# A nanobody at the RGS12 PDZ domain

The surface this nanobody covers on the PDZ domain of human Regulator of G-protein signaling 12 (RGS12) comprises a short helix, its flanking loops and nearby strands. It mixes hydrophobic side chains, charged groups and exposed backbone. None of these binders has been made or tested, and all structures and outcomes are computed.

Target: SVEVARGRAGYGFTLSGQAPCVLSCVMRGSPADFVGLRAGDQILAVNEINVKKASHEDVVKLIGKCSGVLHMVIAEG

Starting binder: QVQLVESGGGLVQAGGSLRLSCAASGSISSSSPLGWYRQAPGKQRELVAAINGRGSTYYADSVKGRFTISRDNAKNTVYLQMNSLKPGDTAVYYCNLNQRRGYGFRTYWGQGTQVTVSS

Computed backbone of the complex, before any changes:
């Protein structure tokens, strides 16, 4: 899994879709960028919680609850 | 397969310096980001420094001006020069590589090297 630090503007990515959610944008120079994440990557787990079938809203809420390092399992889209 | 092997850790007095090395065995892409993380006892692992394929660097606020990350693509090695060390820098330091290979995204971690800064 990748470990993404939380910066001042968050982790530096946006989501689209669901089941699974896909990264839609990764801001250049952000924590997400520095761990190699790219638009099109699928989010399969967040902090050891399987989100392959989770709704978009639930994934956003789960990520939003994280105040520190975000752990994600990623599949290339 | 990629294996990451850290070296250069040890015991040092406050104000001292250490240089960590992380050698990658196997084929790595020059475009893949490399990073150094650290974990102190009872704390979450934190990103200390990272270098991307374009040569841009990131440093945690707690180490800016004291630590320098660099990479040598010919040797498949990333370095962390740590100057002006403080007891708060005591941790196990881990090398990290996230790499896309064909149809897969792969995350690699080293086993870690202990850095202990005595007052």

Numbering runs sequentially along each chain, without an antibody numbering scheme. Every change is made in the binder, and each variant is compared with the baseline, the best design so far.

## 1. Positions 58 and 105

Do Tyr58→Arg and Phe105→Leu disrupt association with the target? No, they are predicted to promote it.

In CDR2, Arg58 keeps tyrosine's contact with target Phe34, while also reaching Pro31 and hydrogen-bonding to the Gly29 backbone. In CDR3, the smaller Leu105 still rests on target Val2 and Ile74, loses Gly36, and pairs its backbone with Ile74. Binder Tyr103 gains a backbone bond with target Glu76, although binder Tyr37 loses its bond to target Glu3. Either change could be responsible, and both enter the baseline.

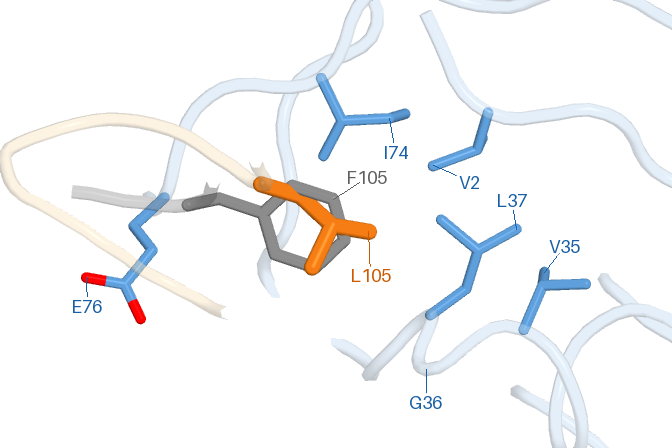
Phe105→Leu, with the old side chain gray, the new one orange, and target residues including Val2, Gly36 and Ile74 blue. The close-ups each come from a single predicted structure, whose polar contacts are dashed; only those that persist from model to model count as bonds in the text.

## 2. Positions 100 and 103

Are Arg100→Ala and Tyr103→Gly harmful or helpful? Very harmful, the prediction suggests.

In the baseline, CDR3's Arg100 forms salt bridges with target Asp41 and Glu76 and hydrogen-bonds to the Gly36 backbone. The variant cannot be placed reliably. Alanine can make none of these side-chain bonds, whereas glycine could retain Tyr103's backbone bond, so losing arginine is the likelier cause.

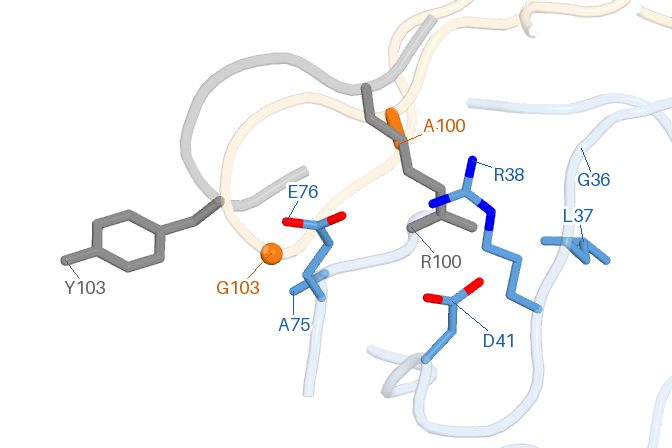
Arg100→Ala and Tyr103→Gly laid onto the baseline pose, near target Gly36, Asp41 and Glu76.

## 3. Position 98

Suppose Asn98→Asp were present: would the binder be poorer? Yes, far poorer, by prediction.

Asn98 in CDR3 touches target Val2 and hydrogen-bonds to the Val35 backbone. With aspartate, no dependable binding position emerges. The shape is similar, but the amide's hydrogen-bond donor gives way to a negative charge, which probably faces a backbone carbonyl unfavorably.

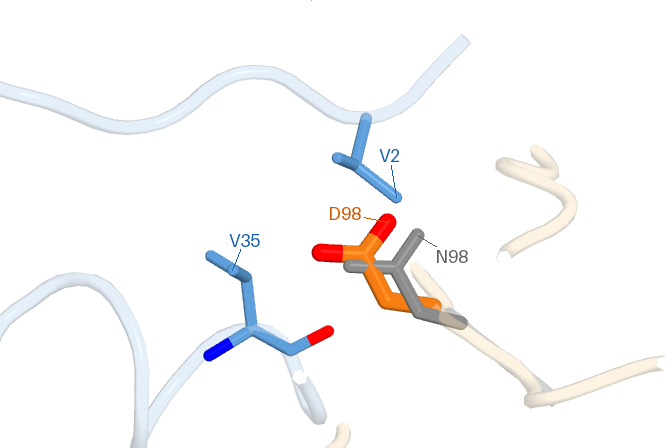
Asn98→Asp laid onto the baseline pose, beside target Val2 and Val35.

## 4. Positions 58 and 105

Do Arg58→Tyr and Leu105→Arg enhance affinity, reduce it or leave it alone? They sharply reduce predicted affinity.

The complex becomes uncertain. Tyr58 restores the starting residue, giving up the arginine that bonds to target Gly29. Arg105 puts a charge where leucine meets the hydrophobic target residues Val2 and Ile74, a plausible mismatch, though its effect is not isolated.

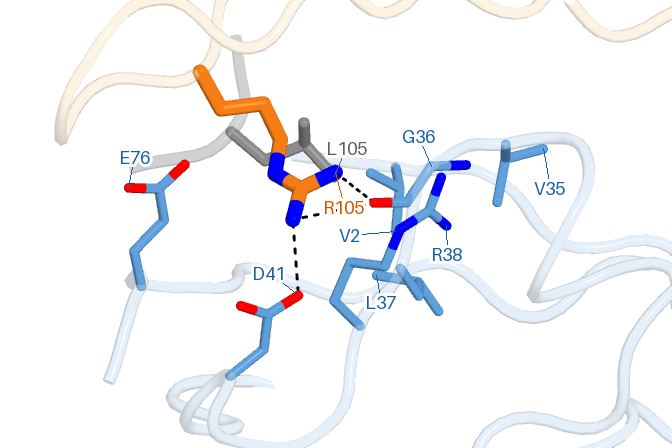
Leu105→Arg among target residues including Val2, Leu37 and Arg38.

## 5. Positions 100 and 107

Do Arg100→Lys and Thr107→Arg disrupt association? Yes, severely, according to the model.

No trustworthy pose results. Lysine keeps the charge but lacks arginine's broad guanidinium group, which can engage several partners at once. Meanwhile, bulky Arg107 replaces a CDR3 threonine that hydrogen-bonds to the backbone of target Ser1. Either could explain the loss.

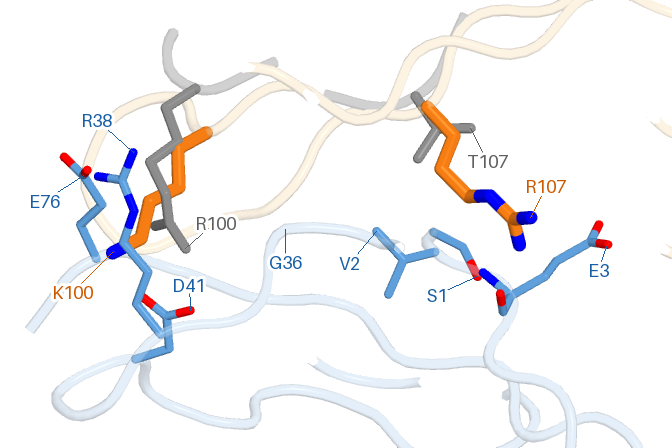
Arg100→Lys and Thr107→Arg laid onto the baseline pose, near target Ser1, Asp41 and Glu76.

## 6. Positions 56 and 100

Are Ser56→Arg and Arg100→Ile harmful or helpful? Strongly harmful, in the computed comparison.

Ser56 in CDR2 lies against target Phe34, where arginine would add bulk and charge. Isoleucine at 100 offers nothing to the target's acidic Asp41 and Glu76. The variant's placement is unresolved, so these explanations remain inferences.

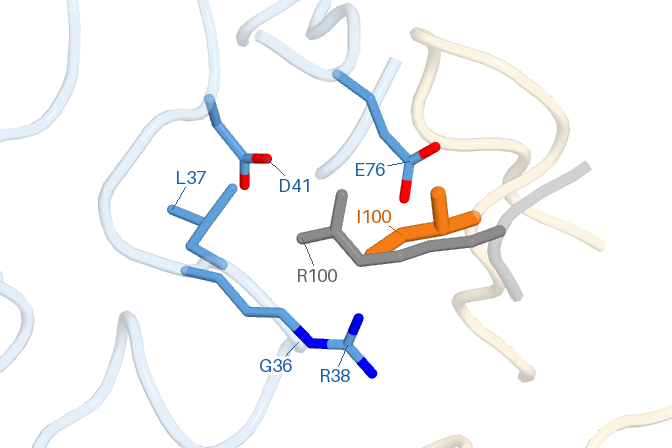
Arg100→Ile laid onto the baseline pose, near target Arg38, Asp41 and Glu76.

## 7. Position 98

With Asn98→Tyr, would the binder be poorer? Yes, it is expected to be much poorer.

As with aspartate, the model finds no convincing fit. A large ring probably cannot reproduce the short amide's bond to the target's Val35 backbone. Both size and hydrogen-bonding ability seem to matter here.

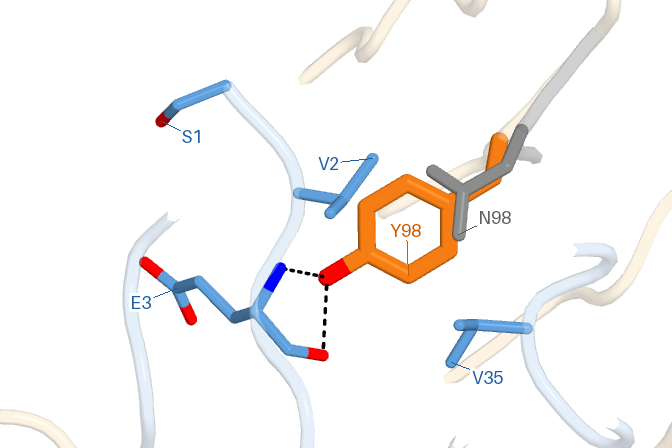
Asn98→Tyr beside target Val2, Glu3 and Val35.

## 8. Positions 100 and 107

Is the pair Arg100→Asp and Thr107→Val affinity-enhancing, affinity-reducing or neutral? It is predicted to be strongly affinity-reducing.

Aspartate reverses the charge facing target Asp41 and Glu76, likely turning attraction into repulsion. Valine preserves threonine's shape but removes the hydroxyl available to bond with target Ser1. Without a reliable pose, neither effect can be seen directly.

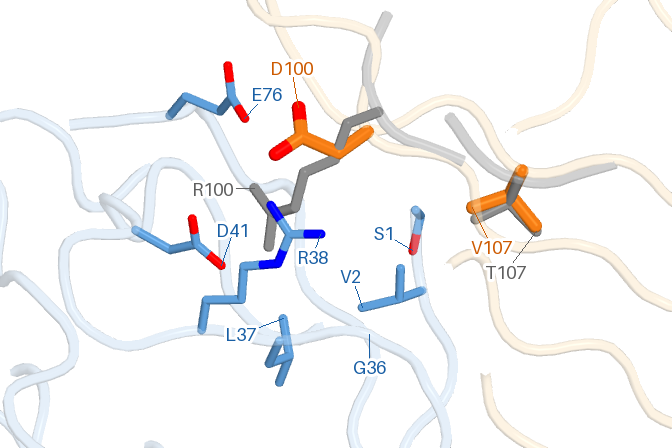
Arg100→Asp and Thr107→Val laid onto the baseline pose, near target Ser1, Asp41 and Glu76.

## 9. Positions 52 and 100

Do Asn52→Gly and Arg100→His disrupt association? Yes, the computed disruption is large.

Glycine removes a CDR2 side chain that leans on target Phe34. Histidine is shorter than arginine and mostly uncharged, so it probably cannot sustain the salt bridges. Again, where the binder would sit is unclear.

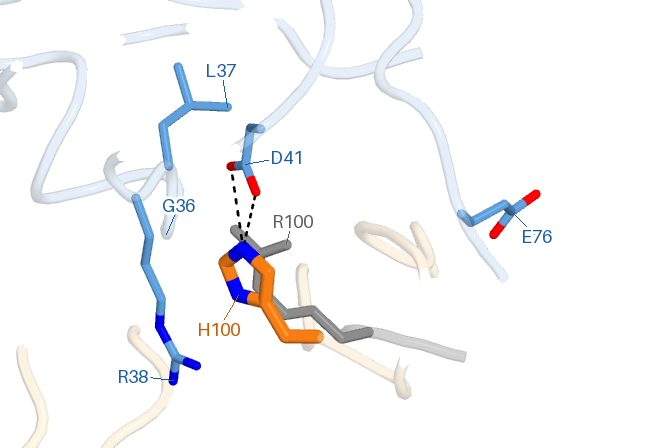
Arg100→His near target Gly36, Asp41 and Glu76.

## 10. Position 104

Is Gly104→Asp harmful or helpful? Harmful, the model indicates.

Gly104 in CDR3 skims target Ile74, Ala75 and Glu76, whereas aspartate grazes only Glu76. Neighboring Leu105 loses its backbone bond to target Ile74. New framework contacts, from Tyr37 to target Glu3 and Leu47 to target Ala5, do not compensate. An acid near Glu76 may push the loop out of place.

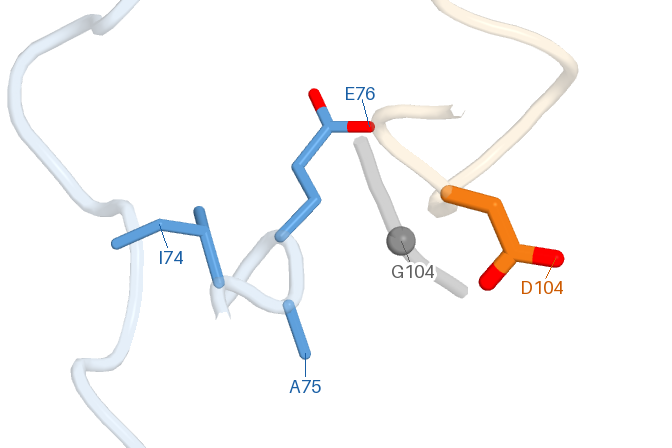
Gly104→Asp beside target Ile74, Ala75 and Glu76.

## 11. Positions 57 and 102

Suppose Thr57→Asn and Gly102→Leu were present: would the binder be poorer? Yes, poorer in the prediction.

Before and after, CDR2 position 57 only brushes target Phe34, and CDR3 position 102 only brushes target Glu76. Yet binder Tyr103 and Leu105 lose their backbone bonds to the target. Glycine's flexibility may let CDR3 align, although the changes are not separated.

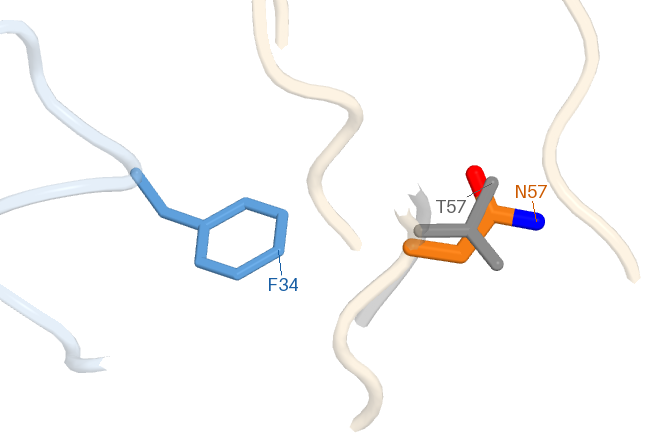
Thr57→Asn beside target Phe34.

## 12. Positions 56 and 103

Do Ser56→Asp and Tyr103→Gly raise affinity, lower it or leave it unchanged? They raise predicted affinity greatly.

Asp56 keeps the contact with target Phe34 and adds a salt bridge to Arg28, despite the like-charged Asp33 nearby. Gly103 retains the backbone bond with target Glu76, so that bond needs no ring. The salt bridge and a freer loop may each contribute. Both changes join the baseline, and glycine's acceptance here further implicates Arg100→Ala in variant 2.

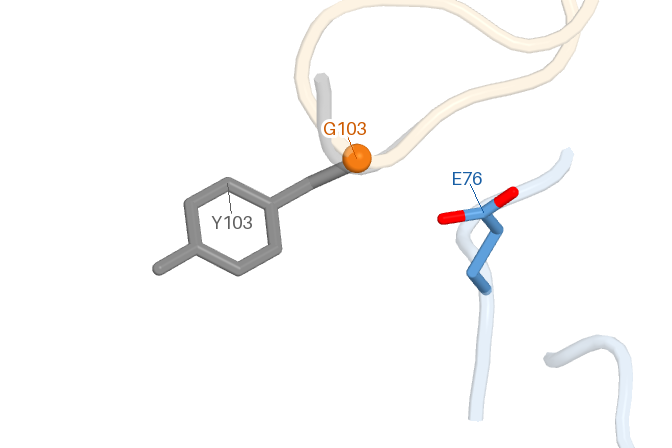
Tyr103→Gly beside target Glu76.

## 13. Positions 58 and 98

Do Arg58→Ile and Asn98→Ile disrupt association? Yes, the model predicts a major disruption.

Ile58 still touches target Phe34 but loses Pro31 and the bond to Gly29. Ile98 rests against target Val35 without hydrogen-bonding to it. Hydrophobic contact apparently cannot replace these bonds to the target's backbone.

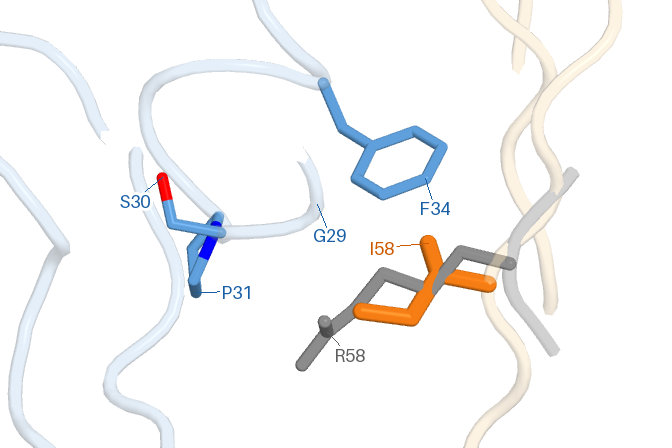
Arg58→Ile near target Gly29, Pro31 and Phe34.

## 14. Position 104

Is Gly104→Phe harmful or helpful? Helpful, by prediction.

Where glycine makes only glancing contact, phenylalanine settles against target Ala75, and binder Leu105 gains contact with target Leu37. Given the aspartate result, this position seems to accept bulk when it is hydrophobic. Phe104 enters the baseline.

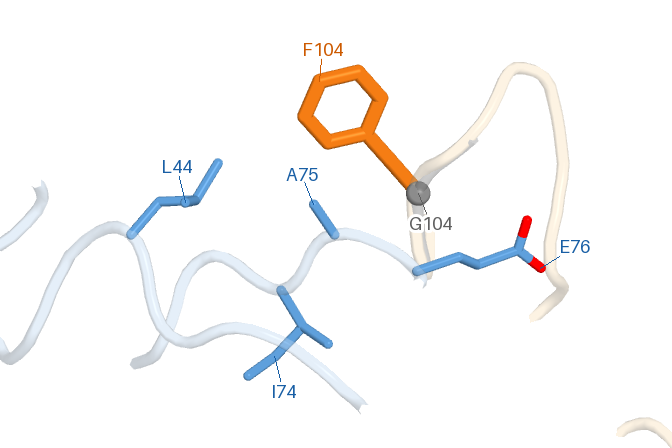
Gly104→Phe near target Leu44, Ile74, Ala75 and Glu76.

## 15. Positions 54 and 103

With Arg54→Leu and Gly103→Ile, would the binder be poorer? Yes, it is modelled as poorer.

Leu54 in CDR2 still touches target Arg28 and removes a like-charge pairing, but forfeits the salt bridge with Asp33. Ile103 keeps its backbone bond and adds contact with target Ala75. Elsewhere, binder Asn52 gains a hydrogen bond to target Asp33, while Arg100 loses target Glu76 and Leu105 loses target Leu37. The lost salt bridges probably outweigh the gains.

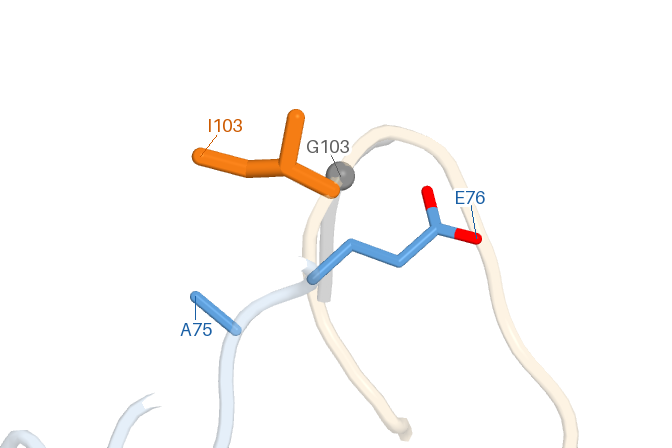
Gly103→Ile beside target Ala75 and Glu76.

## 16. Position 33

Is Pro33→Lys affinity-enhancing, affinity-reducing or neutral? Affinity-reducing, as computed.

Both residues at this CDR1 position touch target Phe34, Val35 and Gly36, so the contacts do not explain the decline. Proline's rigidity or nonpolar ring may suit the spot better.

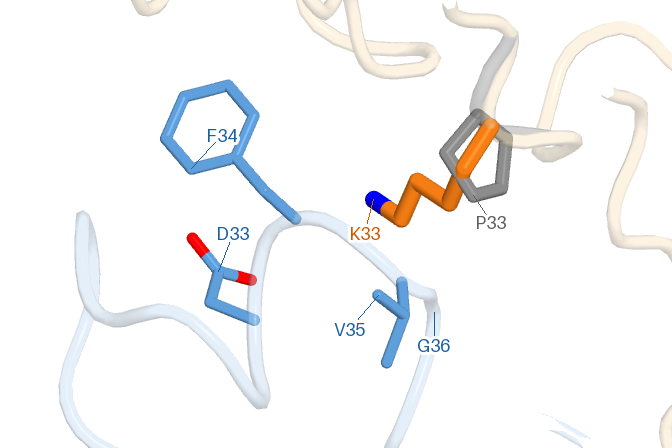
Pro33→Lys near target Phe34, Val35 and Gly36.

## The resulting design

The best design overall is variant 14, carrying Ser56→Asp, Tyr58→Arg, Tyr103→Gly, Gly104→Phe and Phe105→Leu. It is predicted to bind far better than the starting binder, with a confidently modelled interface.

Final binder: QVQLVESGGGLVQAGGSLRLSCAASGSISSSSPLGWYRQAPGKQRELVAAINGRGDTRYADSVKGRFTISRDNAKNTVYLQMNSLKPGDTAVYYCNLNQRRGGFLRTYWGQGTQVTVSS

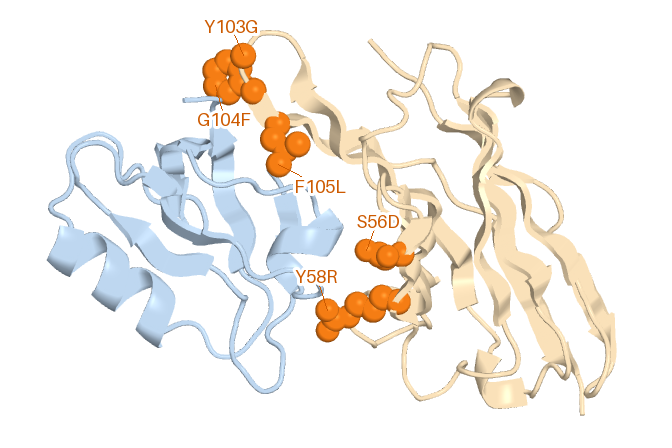
The whole final complex, with the target pale blue, the binder pale orange and the side chains that differ from the start as orange spheres.

## What this target wants

The predictions favor a binder that surrounds target Phe34 with Pro33, Ala50, Asn52, Asp56 and Arg58. Long, positive side chains suit the edges: Arg58 reaches the target's Gly29 backbone, and Arg54 pairs with its Asp33. Asp56 is also retained, though its salt bridge to target Arg28 is absent from the final model.

In CDR3, they favor a small amide at 98 for the target's Val35 backbone and arginine at 100 for its Asp41 and Glu76. Every variant replacing either fares far worse, although Arg100 is never changed alone. Glycines at 102 and 103, followed by hydrophobic Phe104 and Leu105, suit backbone pairing with target Ile74 and Glu76. Thr107 adds a bond to target Ser1.

The predictions argue against acid at 98 or 104, a large ring at 98 and lysine at 33. With less certainty, they also disfavor charge at 105 and aliphatic replacements for the arginines at 54 and 58.